A binder at this site on the A-type ATP synthase subunit F of Haloferax volcanii faces a mixed chemical problem. Helices and strands present nonpolar side chains interspersed with acidic and basic ones, so covering the surface means displacing water from both oily and charged groups.

Target sequence: MSQEIAVIGSPDFTTGFRLAGVRKFENVPDEAKDDELDEAVTRTLEDEDVGIIVMHEDDLDHLSRNARQSVERSIEPTLVTLGGSGGASGLRDQIKRAIGIDLMDE

Starting minibinder, 70 residues: SMRDLLEQAEEAVRTLRKVMGGEPPPKMDEEVRREFAKSKEPELRRQLRVALEVMEALVEVLREALEASN

Backbone model:
């Protein structure tokens, strides 16, 4: 089973990942997030080919309670959030927790 | 598989380093091309830097996880 990295967010968040070759993405402009982000996240959670979802942490505040719980609790795909302080070192620690927790929970 | 994700992240890092060095992405659809052309250079470079940092972190963590599972 082939798995891919997906990115969800506004174009100013997703464009760099798309230039990197990320094939799975949802562009949701800031002004549309309250209306459209739930469905974008749900479509991505239902995609069997997605193993990792990348989102900015602030975007979680636009999700309904149910959608937020679903993406935060998902083991496959695993959510990786950005926007915390700590730079590159903090980012590695966040990813280790997300991926390490999923491996331990197996 | 975690290996599939690692390979994708490794390829993304190689692509991003080339693009940040001035080479065009290997393939751009029309939408990506328009975004690339419209972004101010400093803003685009910031977006690329963020993507590179994420992909580099993914490579490091996924490699460690795969080595631990061996």

All structures were modeled, and every binding outcome was predicted from those models rather than measured. Each variant was built from and compared with the reference, the best design up to that point. Changes were made only in the binder.

## Variant 1

Changing Met2 to Phe and Thr15 to Val left predicted binding about the same, so the starting design remained the reference. Residue 2 moved from target Leu103 to Ile99 and Met104, while residue 15 stayed against target Ala20. One nonpolar contact apparently substituted for another.

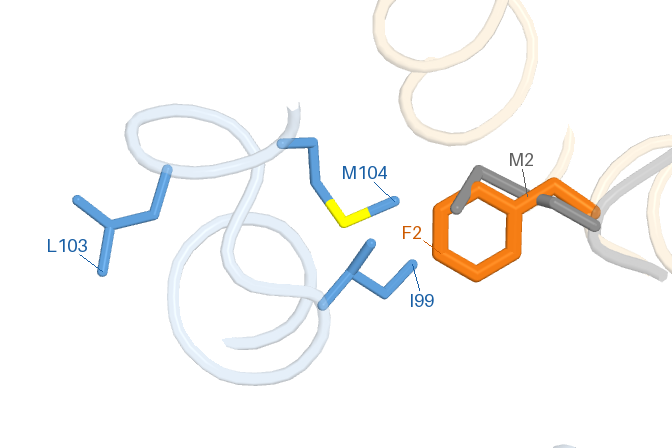
Met2 to Phe, with the old side chain in gray, the new one in orange, and target Ile99, Leu103 and Met104 in blue. Here and below, any dashes link polar atoms that lie close in one sampled model; the text follows the consensus of the predictions, so the two can differ.

## Variant 2

Asp4 to Thr with Leu48 to Tyr was predicted to weaken binding and was not kept. Thr4 lay against target Gln3, which Asp4 had only grazed, and Tyr48 reached beyond target Leu19 to Thr15 and Gly16. The added contacts did not explain the loss, although a bulky polar ring may have fitted poorly against this helix.

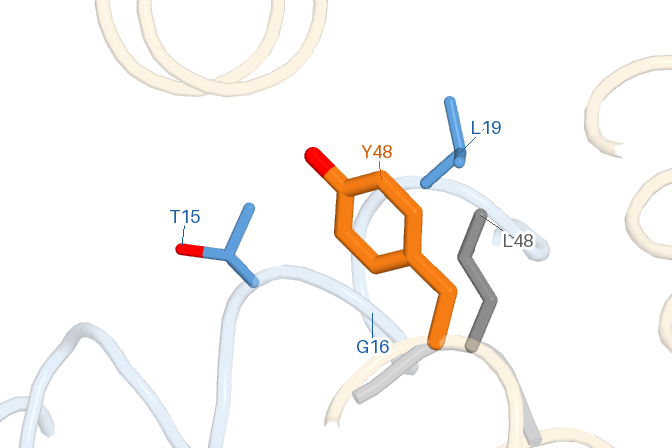
Leu48 to Tyr beside target Thr15, Gly16 and Leu19.

## Variant 3

With Glu31 to Gln and Val50 to Trp, the design was predicted to bind better and became the reference. Val50 had hardly reached target Leu82, whereas Trp50 covered it along with Asp12 and Phe13. Binder Arg46 gained a salt bridge, and binder Gln47 a hydrogen bond, to target Asp12. These gains plausibly outweighed the lost salt bridge from residue 31 to target Arg18.

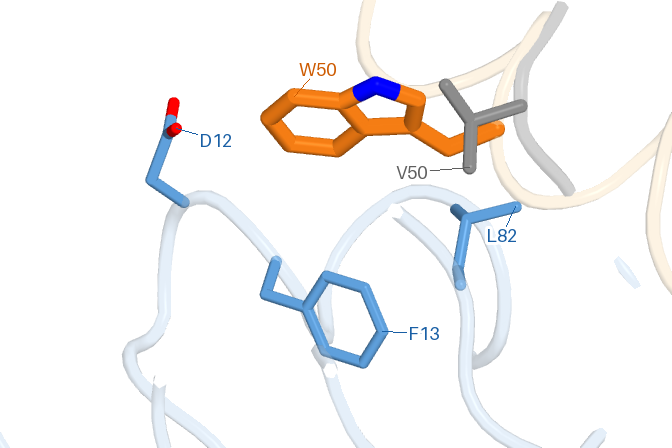
Val50 to Trp with target Asp12, Phe13 and Leu82.

## Variant 4

Gln47 to His and Asn70 to Asp were predicted to weaken binding greatly, and both were dropped. Gln47 had hydrogen bonded to the side chain and backbone of target Asp12, while His47 only rested against Asp12 and Phe13. Residue 70 made no lasting contact in either form, so the lost bonds were the likelier cause.

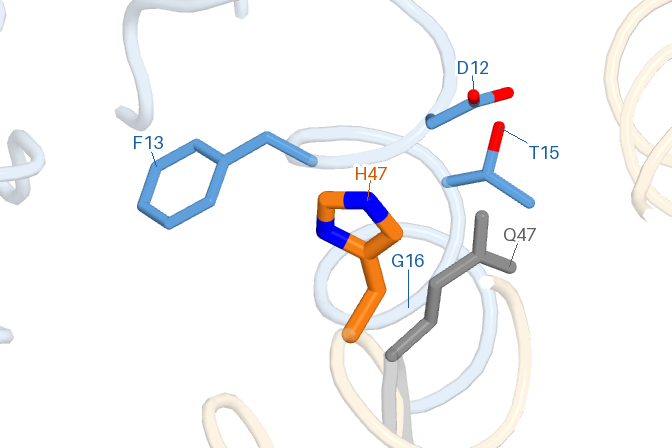
Gln47 to His near target Asp12, Phe13, Thr15 and Gly16.

## Variant 5

Trp50 to Glu with Leu66 to Val made little difference to predicted binding, and the reference stood. Glu50 still met target Phe13 and Leu82, but the contacts with target Asp12 gained in variant 3 were lost. Residue 66 stayed off the interface. The large ring at position 50 thus appeared dispensable.

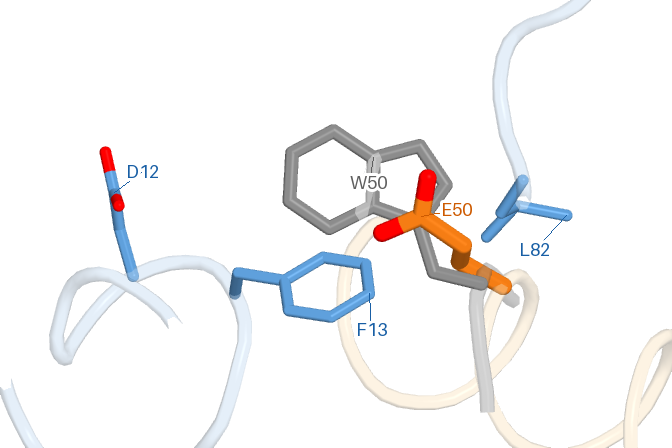
Trp50 to Glu beside target Asp12, Phe13 and Leu82.

## Variant 6

A variant carrying Met2 to Arg and Gln31 to Glu was predicted to bind about as well as the reference and was not adopted. Arg2 left target Leu103, hydrogen bonded to the backbone of target Ile99 and formed salt bridges with target Asp102 and Glu106. Glu31 paired again with target Arg18. Such ion pairs may barely repay the cost of taking charges out of water.

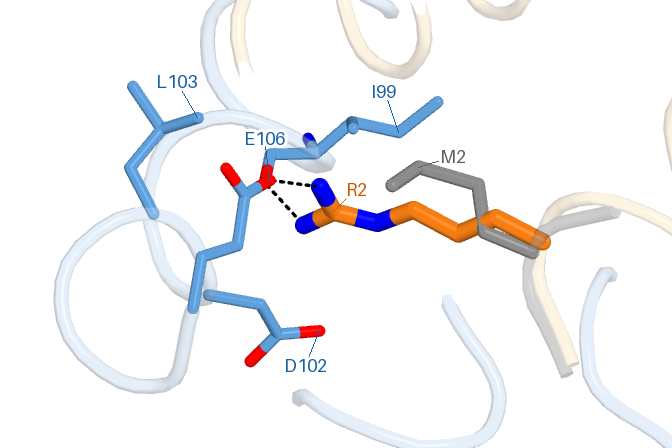
Met2 to Arg with target Ile99, Asp102, Leu103 and Glu106.

## Variant 7

Combining Leu16 to Phe with Trp50 to Glu gave a design predicted to bind far worse, which was discarded. Leu16 had touched target Ala20, and Phe16 also met target Gly16 and Phe17, while Glu50 kept only a marginal contact with target Leu82. Because Glu50 was tolerated in variant 5, crowding by the phenyl ring was the more probable cause.

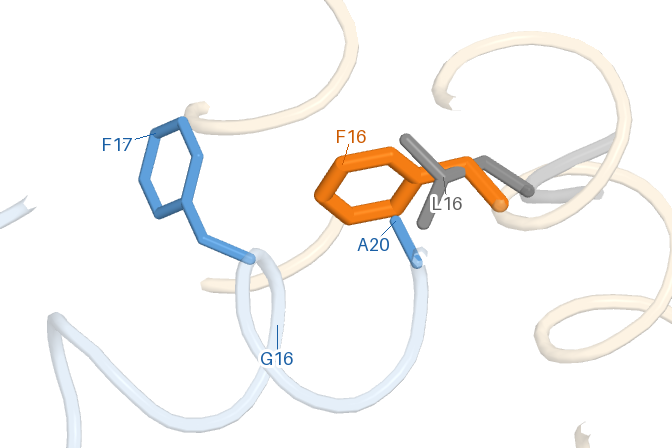
Leu16 to Phe near target Gly16, Phe17 and Ala20.

## Variant 8

Val32 to Ala and Phe36 to Leu were predicted to weaken binding sharply and were not retained. Ala32 kept contact with target Arg18 but lost Leu19, which residue 36 still touched with a smaller side chain. Thinner coverage of that leucine may have mattered, though binder Leu5 also lost contacts.

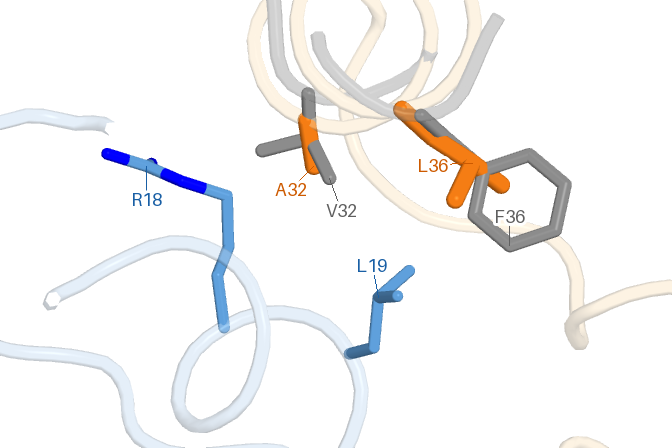
Val32 to Ala and Phe36 to Leu with target Arg18 and Leu19.

## Variant 9

With Leu16 to Phe, Glu35 to Val, Gln47 to Glu and Glu60 to Arg, the design was predicted to bind far worse, leaving the reference in place. Glu47 lost the hydrogen bonds to target Asp12 and brought a like charge near it, and Arg60 gave up the salt bridge to target Arg92. Phe16 and Val35 added contacts with target Gly16 and Leu19, respectively. No single change could be assigned the loss.

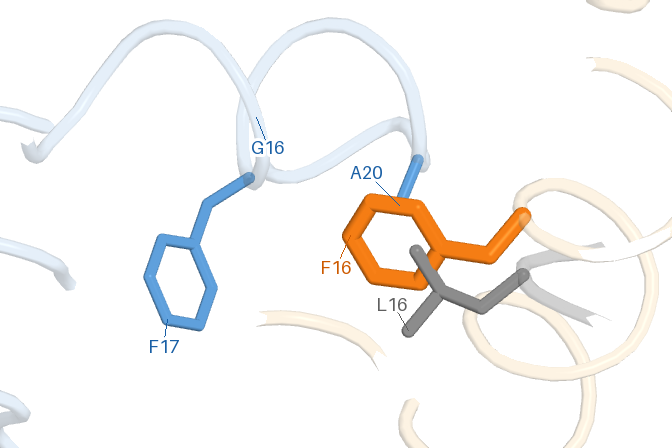
Leu16 to Phe alongside target Gly16, Phe17 and Ala20.

## Variant 10

Glu35 to Tyr together with Trp50 to Glu was predicted to strengthen binding, and both were carried forward. Glu35 had touched only target Thr15, while Tyr35 also lay against target Pro11 and hydrogen bonded to target Asp12. Glu50 retained only target Leu82. As Glu50 had accompanied no gain in variants 5 and 7, the tyrosine was the likely contributor, since aromatic rings sit well against proline.

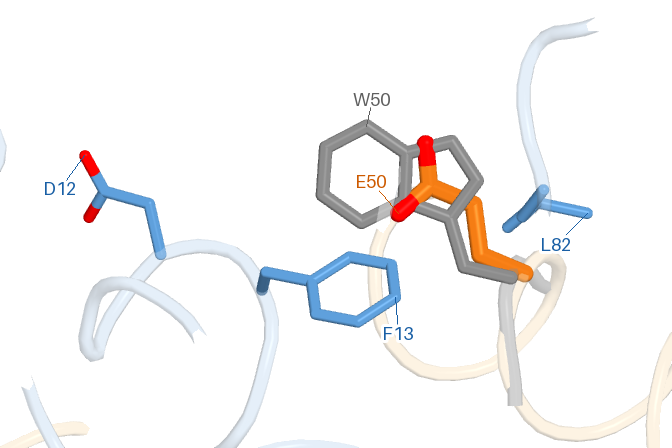
Trp50 to Glu with target Asp12, Phe13 and Leu82.

## Variant 11

The design with Gln31 to Asp and Phe36 to Gln was predicted to bind worse and was set aside. Asp31 turned a hydrogen bond with target Arg18 into a salt bridge. Phe36 had spanned target Thr15, Gly16 and Leu19, but Gln36 reached only Leu19. Together with variant 8, this suggested that the patch favored a broad nonpolar ring.

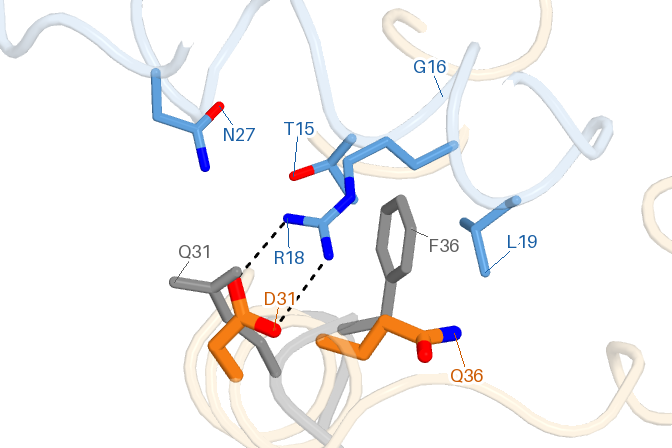
Phe36 to Gln and Gln31 to Asp near target Thr15, Gly16, Arg18, Leu19 and Asn27.

## Variant 12

Lys18 to Arg, Met20 to Leu, Gln31 to Glu and Glu53 to Leu were jointly predicted to strengthen binding slightly, giving a new reference. Glu31 replaced the hydrogen bond to target Arg18 with a salt bridge. Leu53 settled against target Ala88 and Leu91, where Glu53 had made only glancing contact, and binder residues 18 and 20 remained off the interface. Added nonpolar burial may have contributed to the small gain.

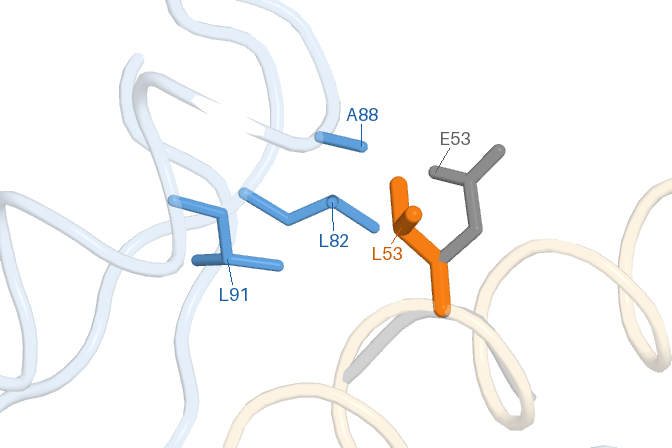
Glu53 to Leu beside target Leu82, Ala88 and Leu91.

## Variant 13

After Val59 to Ala and Leu66 to Val, predicted binding was essentially unchanged, and neither was kept. Neither position engaged the target consistently before or after, and the contacts gained and lost elsewhere apparently balanced.

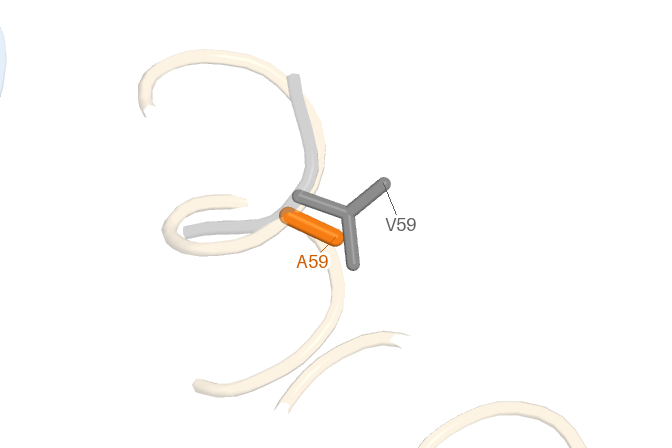
Val59 to Ala, with no target residue close enough to show.

## Variant 14

Gly21 to Arg and Lys40 to Gly produced a design predicted to bind better, which became the reference. Neither position had a stable target contact in either form, so direct interactions did not explain the gain. Elsewhere, binder Arg46 gained a hydrogen bond to the target backbone at Asp12, and binder Gln47 did so at Pro11 and Thr15, while binder Tyr35 lost its bond to target Asp12. Removing glycine from a helix and placing one in a loop may have let the binder seat differently.

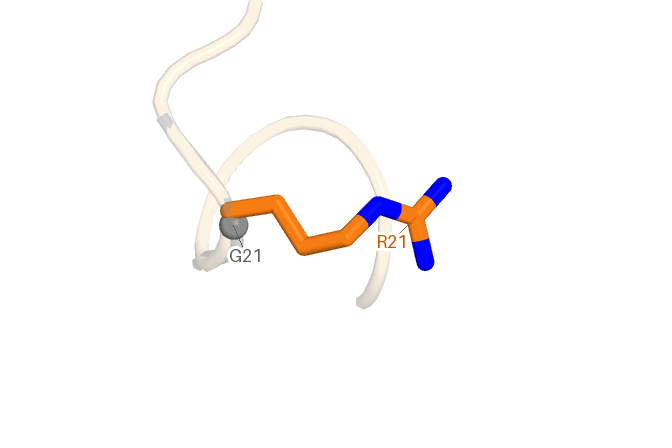
Gly21 to Arg, with no target residue near enough to be drawn.

## Variant 15

Met55 to Phe with Glu60 to Arg was predicted to weaken binding and was rejected. Phe55 kept target Ile5 and Phe17 and added Ala20 and Val22. Arg60 replaced the salt bridge to target Arg92 with a close approach of positive charges. Repulsion was a plausible cause, although crowding at position 55 could not be excluded.

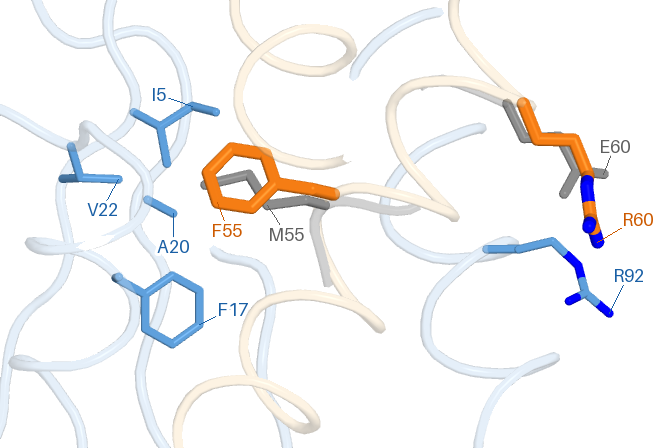
Met55 to Phe and Glu60 to Arg with target Ile5, Phe17, Ala20, Val22 and Arg92.

## Variant 16

A design combining Ala12 to Tyr, Thr15 to Tyr, Met28 to Leu and Ala51 to Leu was predicted to bind far worse and was not kept. It could not be placed reliably on the target, so its contacts were unknown. In the reference, Ala12, Met28 and Ala51 had rested on target Ala20, Leu19 and Phe17, respectively, and binder Thr15 had just brushed the surface. The larger side chains may not have fitted.

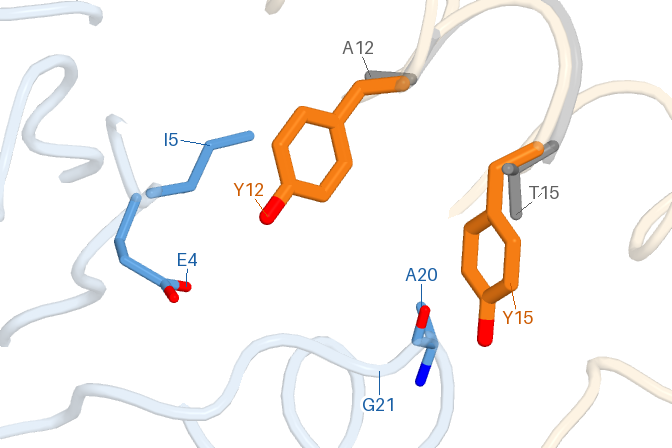
Thr15 to Tyr and Ala12 to Tyr near target Glu4, Ile5, Ala20 and Gly21, with the old binder laid onto the new pose.

## Final design and site preferences

Variant 14 was the best design overall and was predicted to bind far better than the start, with a confidently modeled interface. It carried Lys18 to Arg, Met20 to Leu, Gly21 to Arg, Glu35 to Tyr, Lys40 to Gly, Val50 to Glu and Glu53 to Leu, while position 31 had returned to Glu.

Final sequence: SMRDLLEQAEEAVRTLRRVLRGEPPPKMDEEVRRYFAKSGEPELRRQLREALLVMEALVEVLREALEASN

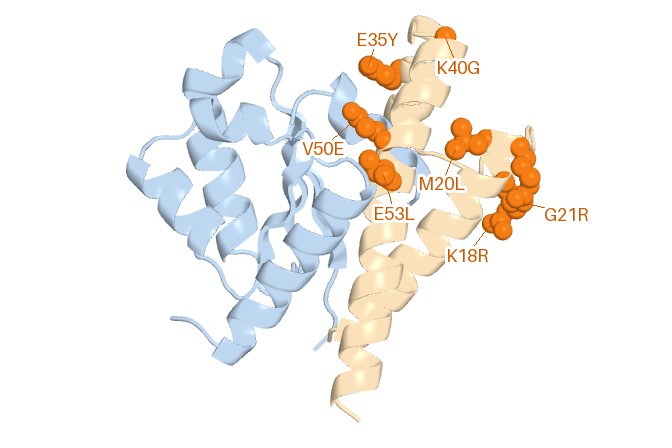
The final complex, with the target in pale blue, the binder in pale orange and side chains that differ from the start as orange spheres.

Because changes always came in groups, the preferences at single positions remained inferences. The predictions favored close nonpolar coverage of the target helix from Pro11 to Ala20, supplied by binder Val32, aromatic Tyr35 and Phe36, leucines at 16 and 48, and small alanines at 12 and 51. Binder Leu5, Leu53, Val54, Met55, Leu58 and Val61 extended that coverage over the target's strands and its helix around Leu91.

Among polar binder residues, the predictions favored a neutral Gln47 bonded to the target backbone and an acidic Glu60 opposite target Arg92, while positions 2, 31 and 50 accepted varied chemistry. They disfavored added bulk at the snug positions 12, 16, 48 and 51, smaller side chains at 32 and 36, a polar one at 36, and replacing Gln47 or reversing the charge at 60. Extra contacts or salt bridges alone did not reliably improve predicted binding.